# Reading an antibody interface on ribosomal protein bS18

The target is bS18, a protein of the bacterial small ribosomal subunit. The site combines helical and loop residues from its middle and its C-terminal end.

Target sequence: MAARPFFRRRKTDPFEGQNAPTIDYKDVKLLQRYVSERGKIVPSRITAVGAKNQRKLARAIKRARFLALLPYAVK

The binder is an antibody Fv, with heavy (HC) and light (LC) chains each numbered sequentially.

Starting design: VH: QVQLQESGPGLVKPSQTLSLTCTVSGGSIGGILNSWSWIRQPPGKGLEWIGVIIYGGLTFYSPSLKSRVSISWDTSKNQFSLKLSSVTPADTAVYYCARNGRSGDAVYLAYWGQGTMVTVSS VL: QSALTQPPSVSGTPGQSVTISCAGANNGGGRLYYVSWYQQLPGTAPKLMIYKVSYRPSGIPDRFSGSKSGNTASLTISGLQAEDEADYYCASQQIGLTTVFGTGTKLTVL

This is the structural model for those sequences.
């Protein structure tokens, strides 16, 4: 079985630029794209999210979880 | 003990907006972990979840009803409300309000009102 | 949003155990996350029997138990009693605070 290819590190931060989406704890569909099946926040080396926006993303995800908007996977 | 009571018209004509209010007693509607749901049940049929309102007035709706439904609250009256627009006879049902319970990140329908029958007919 | 699949009816005699299944899809809006179970006696509002797959609220007899394996949840009622005759619904929490109910099961106690 061939290994999955890594994304090349040339992508820009998806939260930078004129048409970038806003990081918002209420935007569950957006946040869901940055959470793995096991409930971990996808590492920035995969997503190309910059350090500042990664911290914003982590805070938004934490708040969404506090409000039960993003349940963890059930064992 | 939290208690919930649905109120509103029992008869609504087609194409009008169905409007119901749930009055909450024995607890505050506006607490940060409180969430409040609407559910309906057509006669002789199963339960259908409609939507929820949570802290900050944020709402989430069933995809099948999202285009026609609005849930709001009035924290000063300790009430939350359902509006369903453009009703048809298929919207005839018993309507329940409920308070969600929470255990960690699990959410469930812990306390239910008695339900109110709404008939949509000419 | 597809309803979760339950058998339309099950039956048993007093003292037996019965199991009611609740099946979701393997993806999307029918996937099982946290499951809860509701009993509805004729003419009444539903009552929570099980939450978070297997937990009983205070006041619910321990003869009611819940479990989940894969994308199927189960409610088991042991020591069946006449008063258990009711409709039973499962529900699964979905991502984004939405909830999906099962199709419902009529339990008849013979």
């Amino acid at each position: 079985m061939a290994a999955r290819p890594f994304f090349r590190r040339r992508k820009t931060d998806p939260f930078e630029g004129q048409n970038a989406p806003t990081i918002d704890y209420k935007d569950v569909k957006l946040l869901q794209r940055y959470v793995s099946e096991r409930g971990k926040i996808v590492p920035s080396r995969i997503t190309a999210v910059g350090a500042k926006n990664q911290r914003k993303l982590a805070r938004a995800i934490k708040r969404a979880r506090f409000l039960a908007l993003l349940p963890y996977a059930v064992k | 003990q939290v208690q919930l009571q649905e109120s509103g018209p029992g008869l609504v004509k087609p194409s009008q907006t169905l409007s119901l209010t749930c009055t909450v007693s024995g607890g505050s509607i506006g607490g940060i972990l409180n969430s409040w749901s609407w559910i309906r049940q057509p006669p002789g049929k199963g339960l259908e979840w409609i939507g929820v309102i949570i802290y900050g007035g944020l709402t989430f709706y069933s995809p099948s009803l999202k285009s026609r439904v609005s849930i709001s609250w009035d924290t000063s009256k300790n009430q939350f409300s359902l509006k369903l627009s453009s009703v048809t006879p298929a919207d005839t049902a018993v309507y329940y309000c409920a308070r969600n319970g929470r255990s960690g990140d699990a959410v469930y329908l812990a306390y239910w009102g008695q339900g109110t029958m709404v008939t949509v007919s000419s | 949003q597809s309803a979760l699949t339950q058998p339309p009816s099950v039956s048993g005699t007093p003292g037996q155990s019965v199991t009611i299944s609740c099946a979701g899809a393997n993806n999307g809006g029918g996937r099982l996350y946290y499951v809860s179970w509701y009993q509805q006696l004729p003419g009444t509002a539903p009552k929570l029997m099980i939450y978070k797959v297997s937990y009983r609220p205070s006041g619910i007899p321990d003869r009611f138990s819940g479990s989940k394996s894969g994308n199927t949840a189960s409610l088991t009622i042991s020591g069946l009693q006449a008063e258990d005759e009711a409709d039973y619904y499962c529900a699964s929490q979905q991502i984004g605070l939405t909830t999906v109910f099962g199709t419902g099961t009529k339990l008849t106690v013979l």

All structures and binding effects here are computed by a prediction model, not measured. Each trial modifies the current lead, the best design so far, and is compared with it.

## Trial 1

Q: What does LC L32N do in CDR-L1?

A: The modelled interface improves, making this the current lead. Leu32 had no steady contact, whereas the polar Asn32 rests against target Pro71. The pose also shifts: LC Arg31 reaches target Glu37, HC Asp105 packs against target Tyr72, and LC Tyr34 leaves target Val74. The benefit may come from this wider rearrangement.

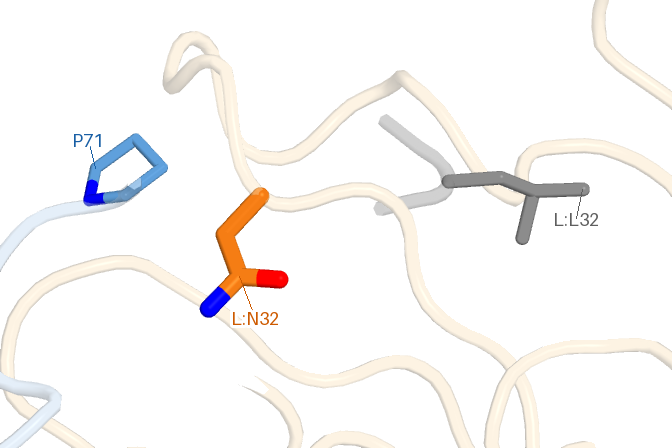
LC L32N near target Pro71, with the old binder laid onto the new pose, the old side chain gray, the new one orange and target residues blue. The close-ups each come from a single predicted structure, whose polar contacts are dashed; the description keeps to bonds found in a majority of the models.

## Trial 2

Q: How does LC I95L fare in CDR-L3?

A: Predicted binding is essentially unchanged, and the lead stays. Ile95 touches target Gln32 and Pro71, while its isomer leucine touches Leu70 instead, apparently an even trade.

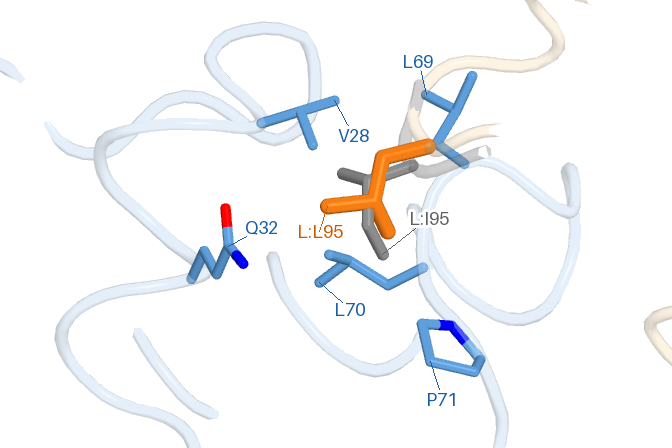
LC I95L with target Gln32, Leu70 and Pro71.

## Trial 3

Q: What happens with LC L97F, also in CDR-L3?

A: The modelled interface deteriorates sharply. Leu97 sits against target Ala68 and Leu69, but the variant cannot be placed reliably. Phenylalanine is hydrophobic too, so its bulk and flat shape are the likely problem.

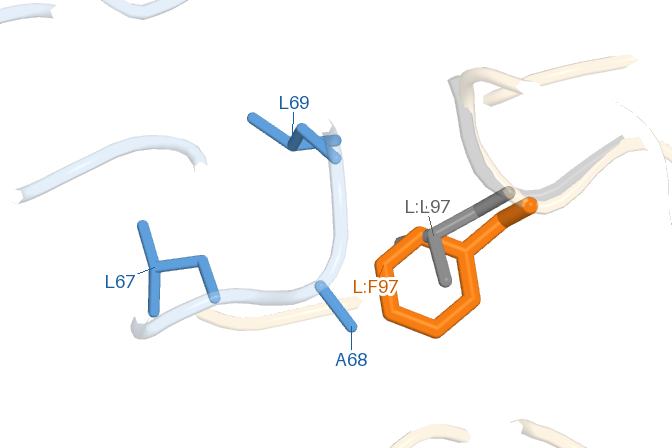
LC L97F with target Leu67, Ala68 and Leu69.

## Trial 4

Q: What follows from HC R102S + HC D105Q + LC G29A?

A: The variant is predicted to bind more weakly, with an uncertain pose. In the lead, CDR-H3 residues Arg102 and Asp105 hydrogen-bond to the target backbone at Phe66 and Tyr72 respectively, while LC Gly29 has no lasting contact. Serine may lack arginine's reach, but no swap is isolated.

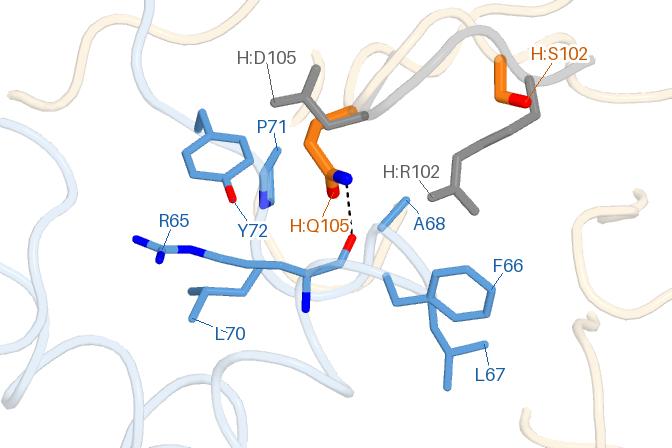
HC R102S + HC D105Q with target Phe66, Ala68, Pro71 and Tyr72.

## Trial 5

Q: How does lysine compare with arginine in HC R102K + LC R31K?

A: Predicted binding is much weaker, and no dependable pose emerges. Both arginines hydrogen-bond to target backbone, HC Arg102 at Phe66 and LC Arg31 at Glu37 and Arg38. Lysine keeps the charge but lacks the flat guanidinium group with its several donors, which may matter at either position.

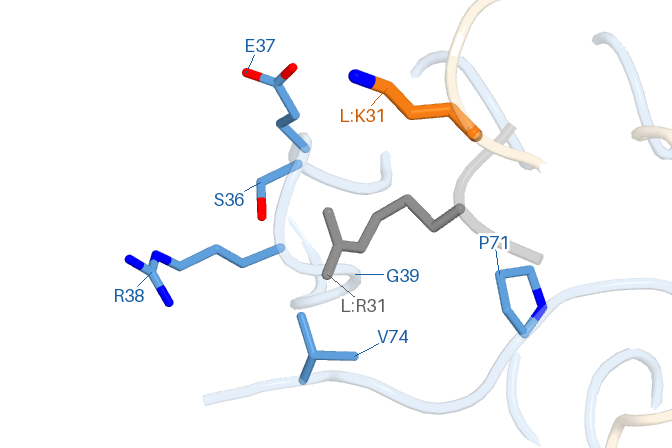
LC R31K laid onto the earlier pose, with target Glu37, Arg38, Pro71 and Val74.

## Trial 6

Q: What is the effect of HC I32E in CDR-H1?

A: The modelled interface holds level, so the swap is not kept. Glutamate preserves isoleucine's contact with target Phe66 and adds a salt bridge to Arg63. Elsewhere, LC Tyr33 gains target Pro71, but LC Arg31 loses contacts with target Glu37 and Arg38. Gains and losses may cancel.

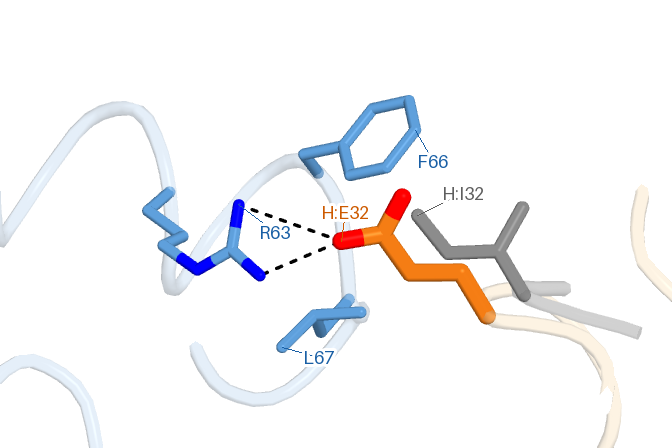
HC I32E with target Arg63, Phe66 and Leu67.

## Trial 7

Q: What comes of HC L33Q + HC F60Y + HC R102A?

A: The modelled interface deteriorates greatly, leaving the pose unresolved. In the lead, Leu33 lies against target Phe66, and Phe60 in CDR-H2 against target Val28 and Leu69. Their replacements add polar groups, while alanine removes Arg102's hydrogen-bonding side chain. Earlier losses make that swap a suspect, without proving it.

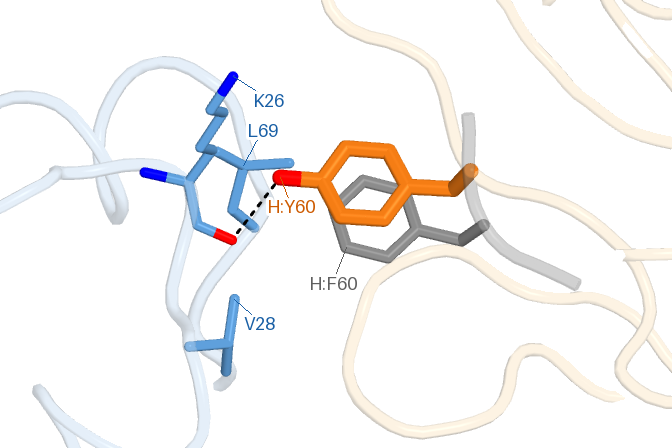
HC F60Y with target Lys26, Val28 and Leu69.

## Trial 8

Q: And HC R102K + LC N32D?

A: This pair is predicted to bind more weakly, without a trustworthy pose. Lysine alters the group that bonds to target Phe66, and aspartate puts a charge where Asn32 meets target Pro71. Either could be responsible.

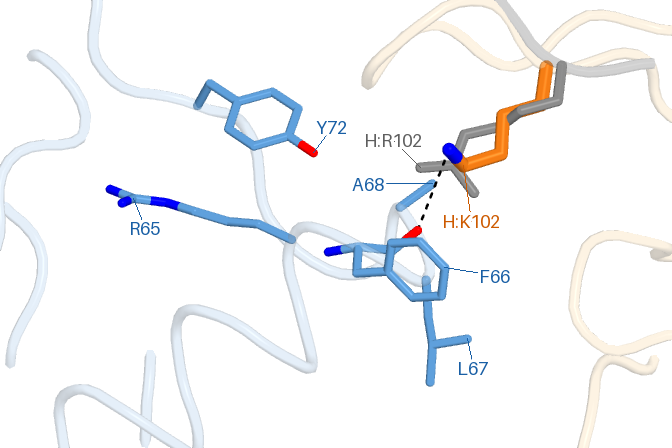
HC R102K with target Arg65, Phe66 and Ala68.

## Trial 9

Q: How does CDR-L3 respond to LC G96L + LC L97W?

A: Predicted binding weakens drastically, and no convincing placement is found. In the lead, Gly96 makes a backbone-to-backbone hydrogen bond with target Leu69, which Leu97 also touches. Enlarging both residues plausibly prevents that close approach.

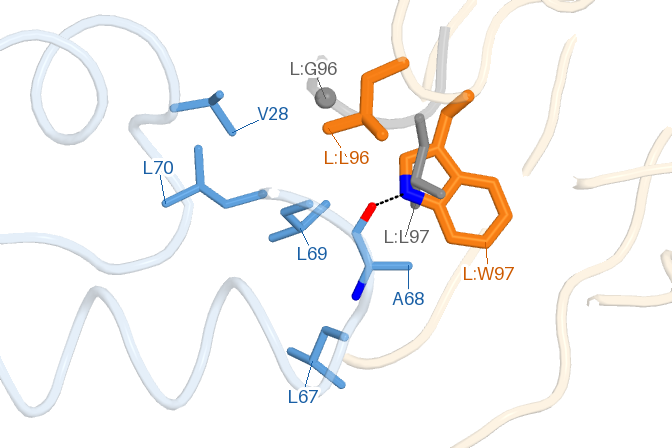
LC G96L + LC L97W with target Val28, Ala68, Leu69 and Leu70.

## Trial 10

Q: What about HC L33Q + HC F60Y + LC I95L?

A: The design is predicted to bind more tightly and becomes the current lead. HC Gln33 keeps the contact with target Phe66 and adds a hydrogen bond to its backbone. HC Tyr60 still touches target Leu69 and now bonds to the Lys26 backbone. LC Leu95 covers target Val28, Gln32 and Leu70, while LC Arg31 moves to the target backbone at Gln32, Val35 and Ser36.

Since I95L alone was neutral, the new hydrogen bonds are a plausible source of the gain. Both HC swaps also appeared in trial 7, which strengthens the case against R102A.

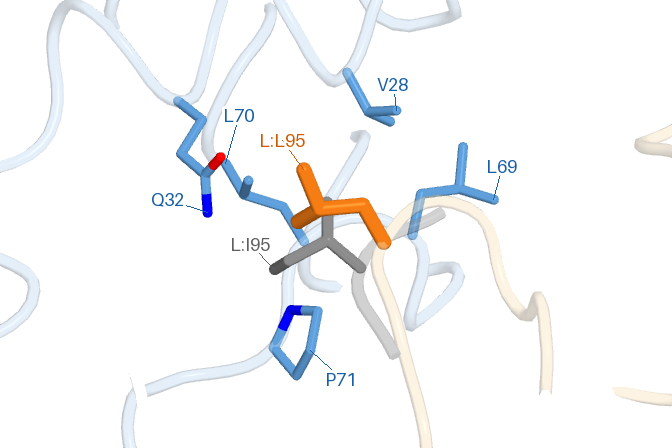
LC I95L with target Val28, Gln32, Leu70 and Pro71.

## Trial 11

Q: Where does LC R31K + LC L97F take the design?

A: The modelled interface deteriorates severely, with no settled pose. L97F was damaging alone and could explain this. Lysine may also struggle to reproduce Arg31's backbone bonds, but that effect cannot be separated out.

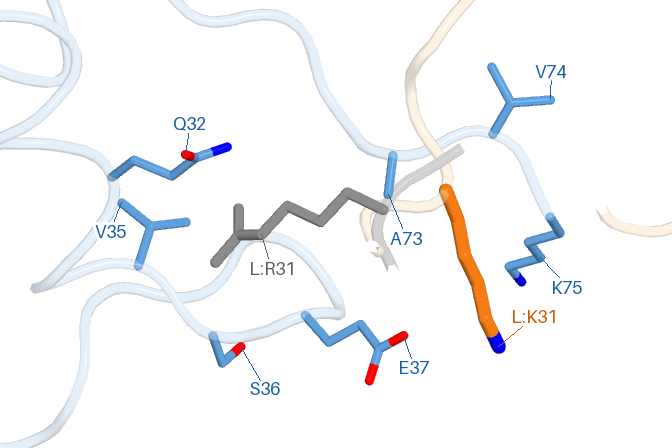
LC R31K laid onto the earlier pose, with target Gln32, Val35 and Ser36.

## Trial 12

Q: What results from HC D105S + LC Q93V?

A: The design is predicted to bind far more tightly and takes over as the current lead. HC Ser105 keeps aspartate's contact with target Pro71 but loses the bond to Tyr72. LC Val93 in CDR-L3, like the glutamine before it, only grazes the target.

These local contacts do not explain the gain. The smaller, uncharged side chains may let the loops settle differently: HC Ile54 now meets target Leu67, LC Arg31 meets target Tyr72, and LC Asn32 forms a backbone-to-backbone bond with target Ala73.

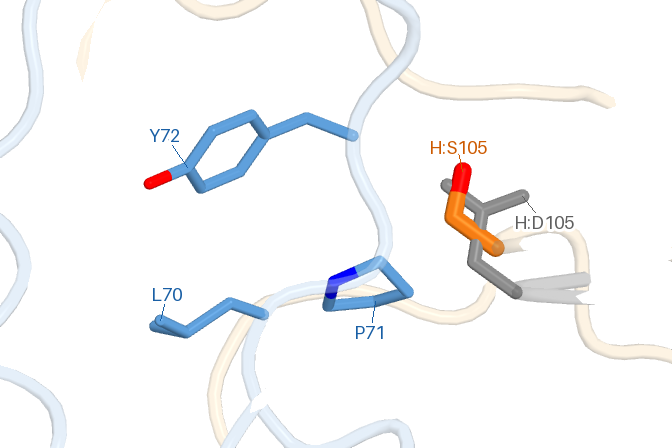
HC D105S with target Leu70, Pro71 and Tyr72.

## Trial 13

Q: What do HC L58D + LC G96D + LC L97P do together?

A: The variant is predicted to bind much more weakly, and its placement is doubtful. In the lead, HC Leu58 in CDR-H2 leans on target Lys26, so aspartate there might seem complementary. However, the LC swaps bring charge and a constrained backbone beside target Leu69, possibly disrupting Gly96's bond. Individual effects remain unknown.

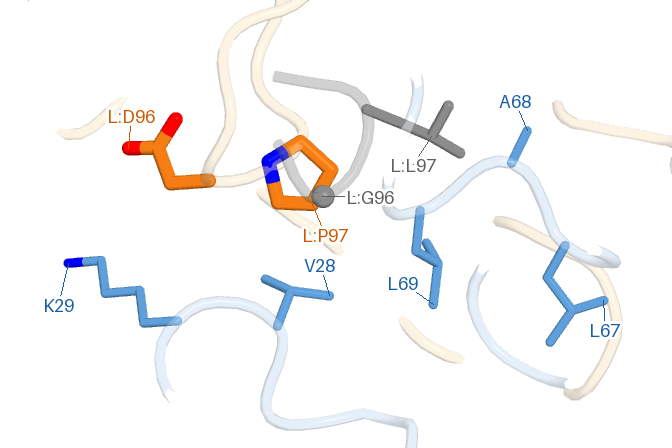
LC G96D + LC L97P laid onto the earlier pose, with target Val28, Ala68 and Leu69.

## Trial 14

Q: What does HC G30S do in CDR-H1?

A: The modelled interface is about the same, and the lead stands. Neither residue steadily touches the target. HC Tyr60 gains contact with target Val28 and LC Arg31 bonds to target Tyr72, without clear benefit.

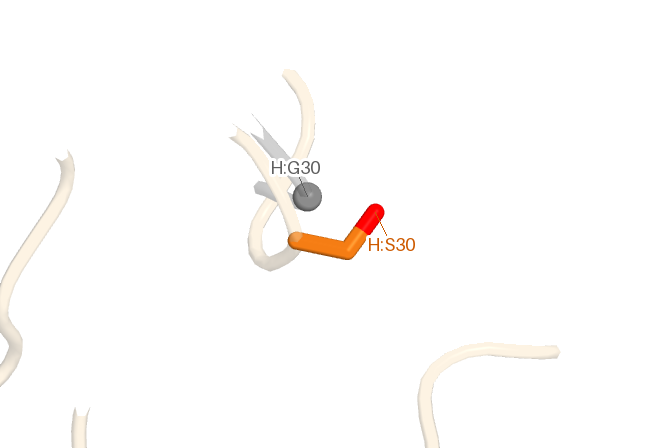
HC G30S, with no target residue close enough to draw.

## Trial 15

Q: How does HC Y60F + LC R31S + LC L95I fare?

A: The modelled interface deteriorates markedly. HC Phe60 still touches target Leu69 but lacks the hydroxyl to bond with Lys26. LC Ser31 keeps none of arginine's contacts, and LC Ile95 loses target Lys29. Neighboring CDR-L1 residues also release target Tyr72 and Ala73. Losing that loop's grip may be the main cost, though the swaps are not separated.

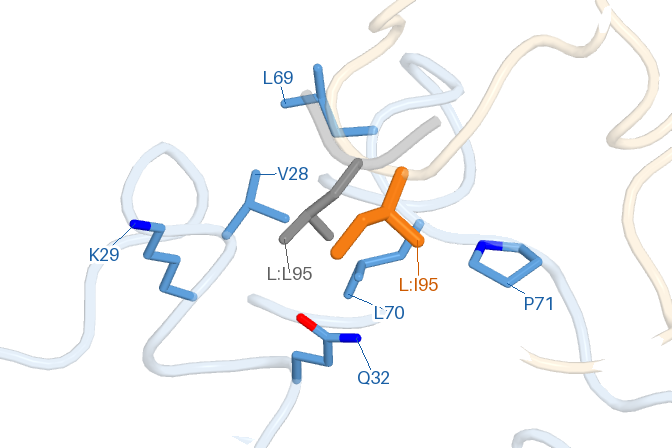
LC L95I with target Val28, Lys29 and Gln32.

## What the target wants

The best design is that of trial 12, carrying HC L33Q + F60Y + D105S and LC L32N + Q93V + I95L. It is predicted to bind far more tightly than the start, with moderate confidence in its interface.

Final design: VH: QVQLQESGPGLVKPSQTLSLTCTVSGGSIGGIQNSWSWIRQPPGKGLEWIGVIIYGGLTYYSPSLKSRVSISWDTSKNQFSLKLSSVTPADTAVYYCARNGRSGSAVYLAYWGQGTMVTVSS VL: QSALTQPPSVSGTPGQSVTISCAGANNGGGRNYYVSWYQQLPGTAPKLMIYKVSYRPSGIPDRFSGSKSGNTASLTISGLQAEDEADYYCASVQLGLTTVFGTGTKLTVL

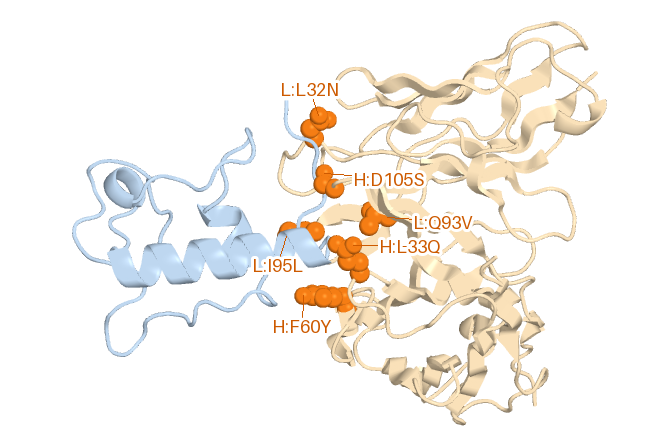
The final complex, with the target pale blue, the binder pale orange and side chains that differ from the start as orange spheres.

The predictions favor hydrogen bonds to the target's backbone, supported by close packing. Long donors fit at HC Arg102 and Gln33, around target Phe66, and at LC Arg31, along target Gln32, Val35 and Ser36. HC Tyr60 offers a ring for target Leu69 and a hydroxyl for Lys26. Most of this evidence comes from combined swaps.

They also favor LC Gly96 and an aliphatic Leu97 beside target Ala68 and Leu69, LC Leu95 near target Val28, and a polar LC Asn32 by the target's tail. Small, uncharged HC Ser105 and LC Val93 are favored as a pair near target Pro71.

The changes to avoid are aromatic bulk at LC 97 and, less certainly, replacing LC Gly96 or either key arginine, even with lysine. An extra salt bridge to target Arg63 brings no predicted advantage.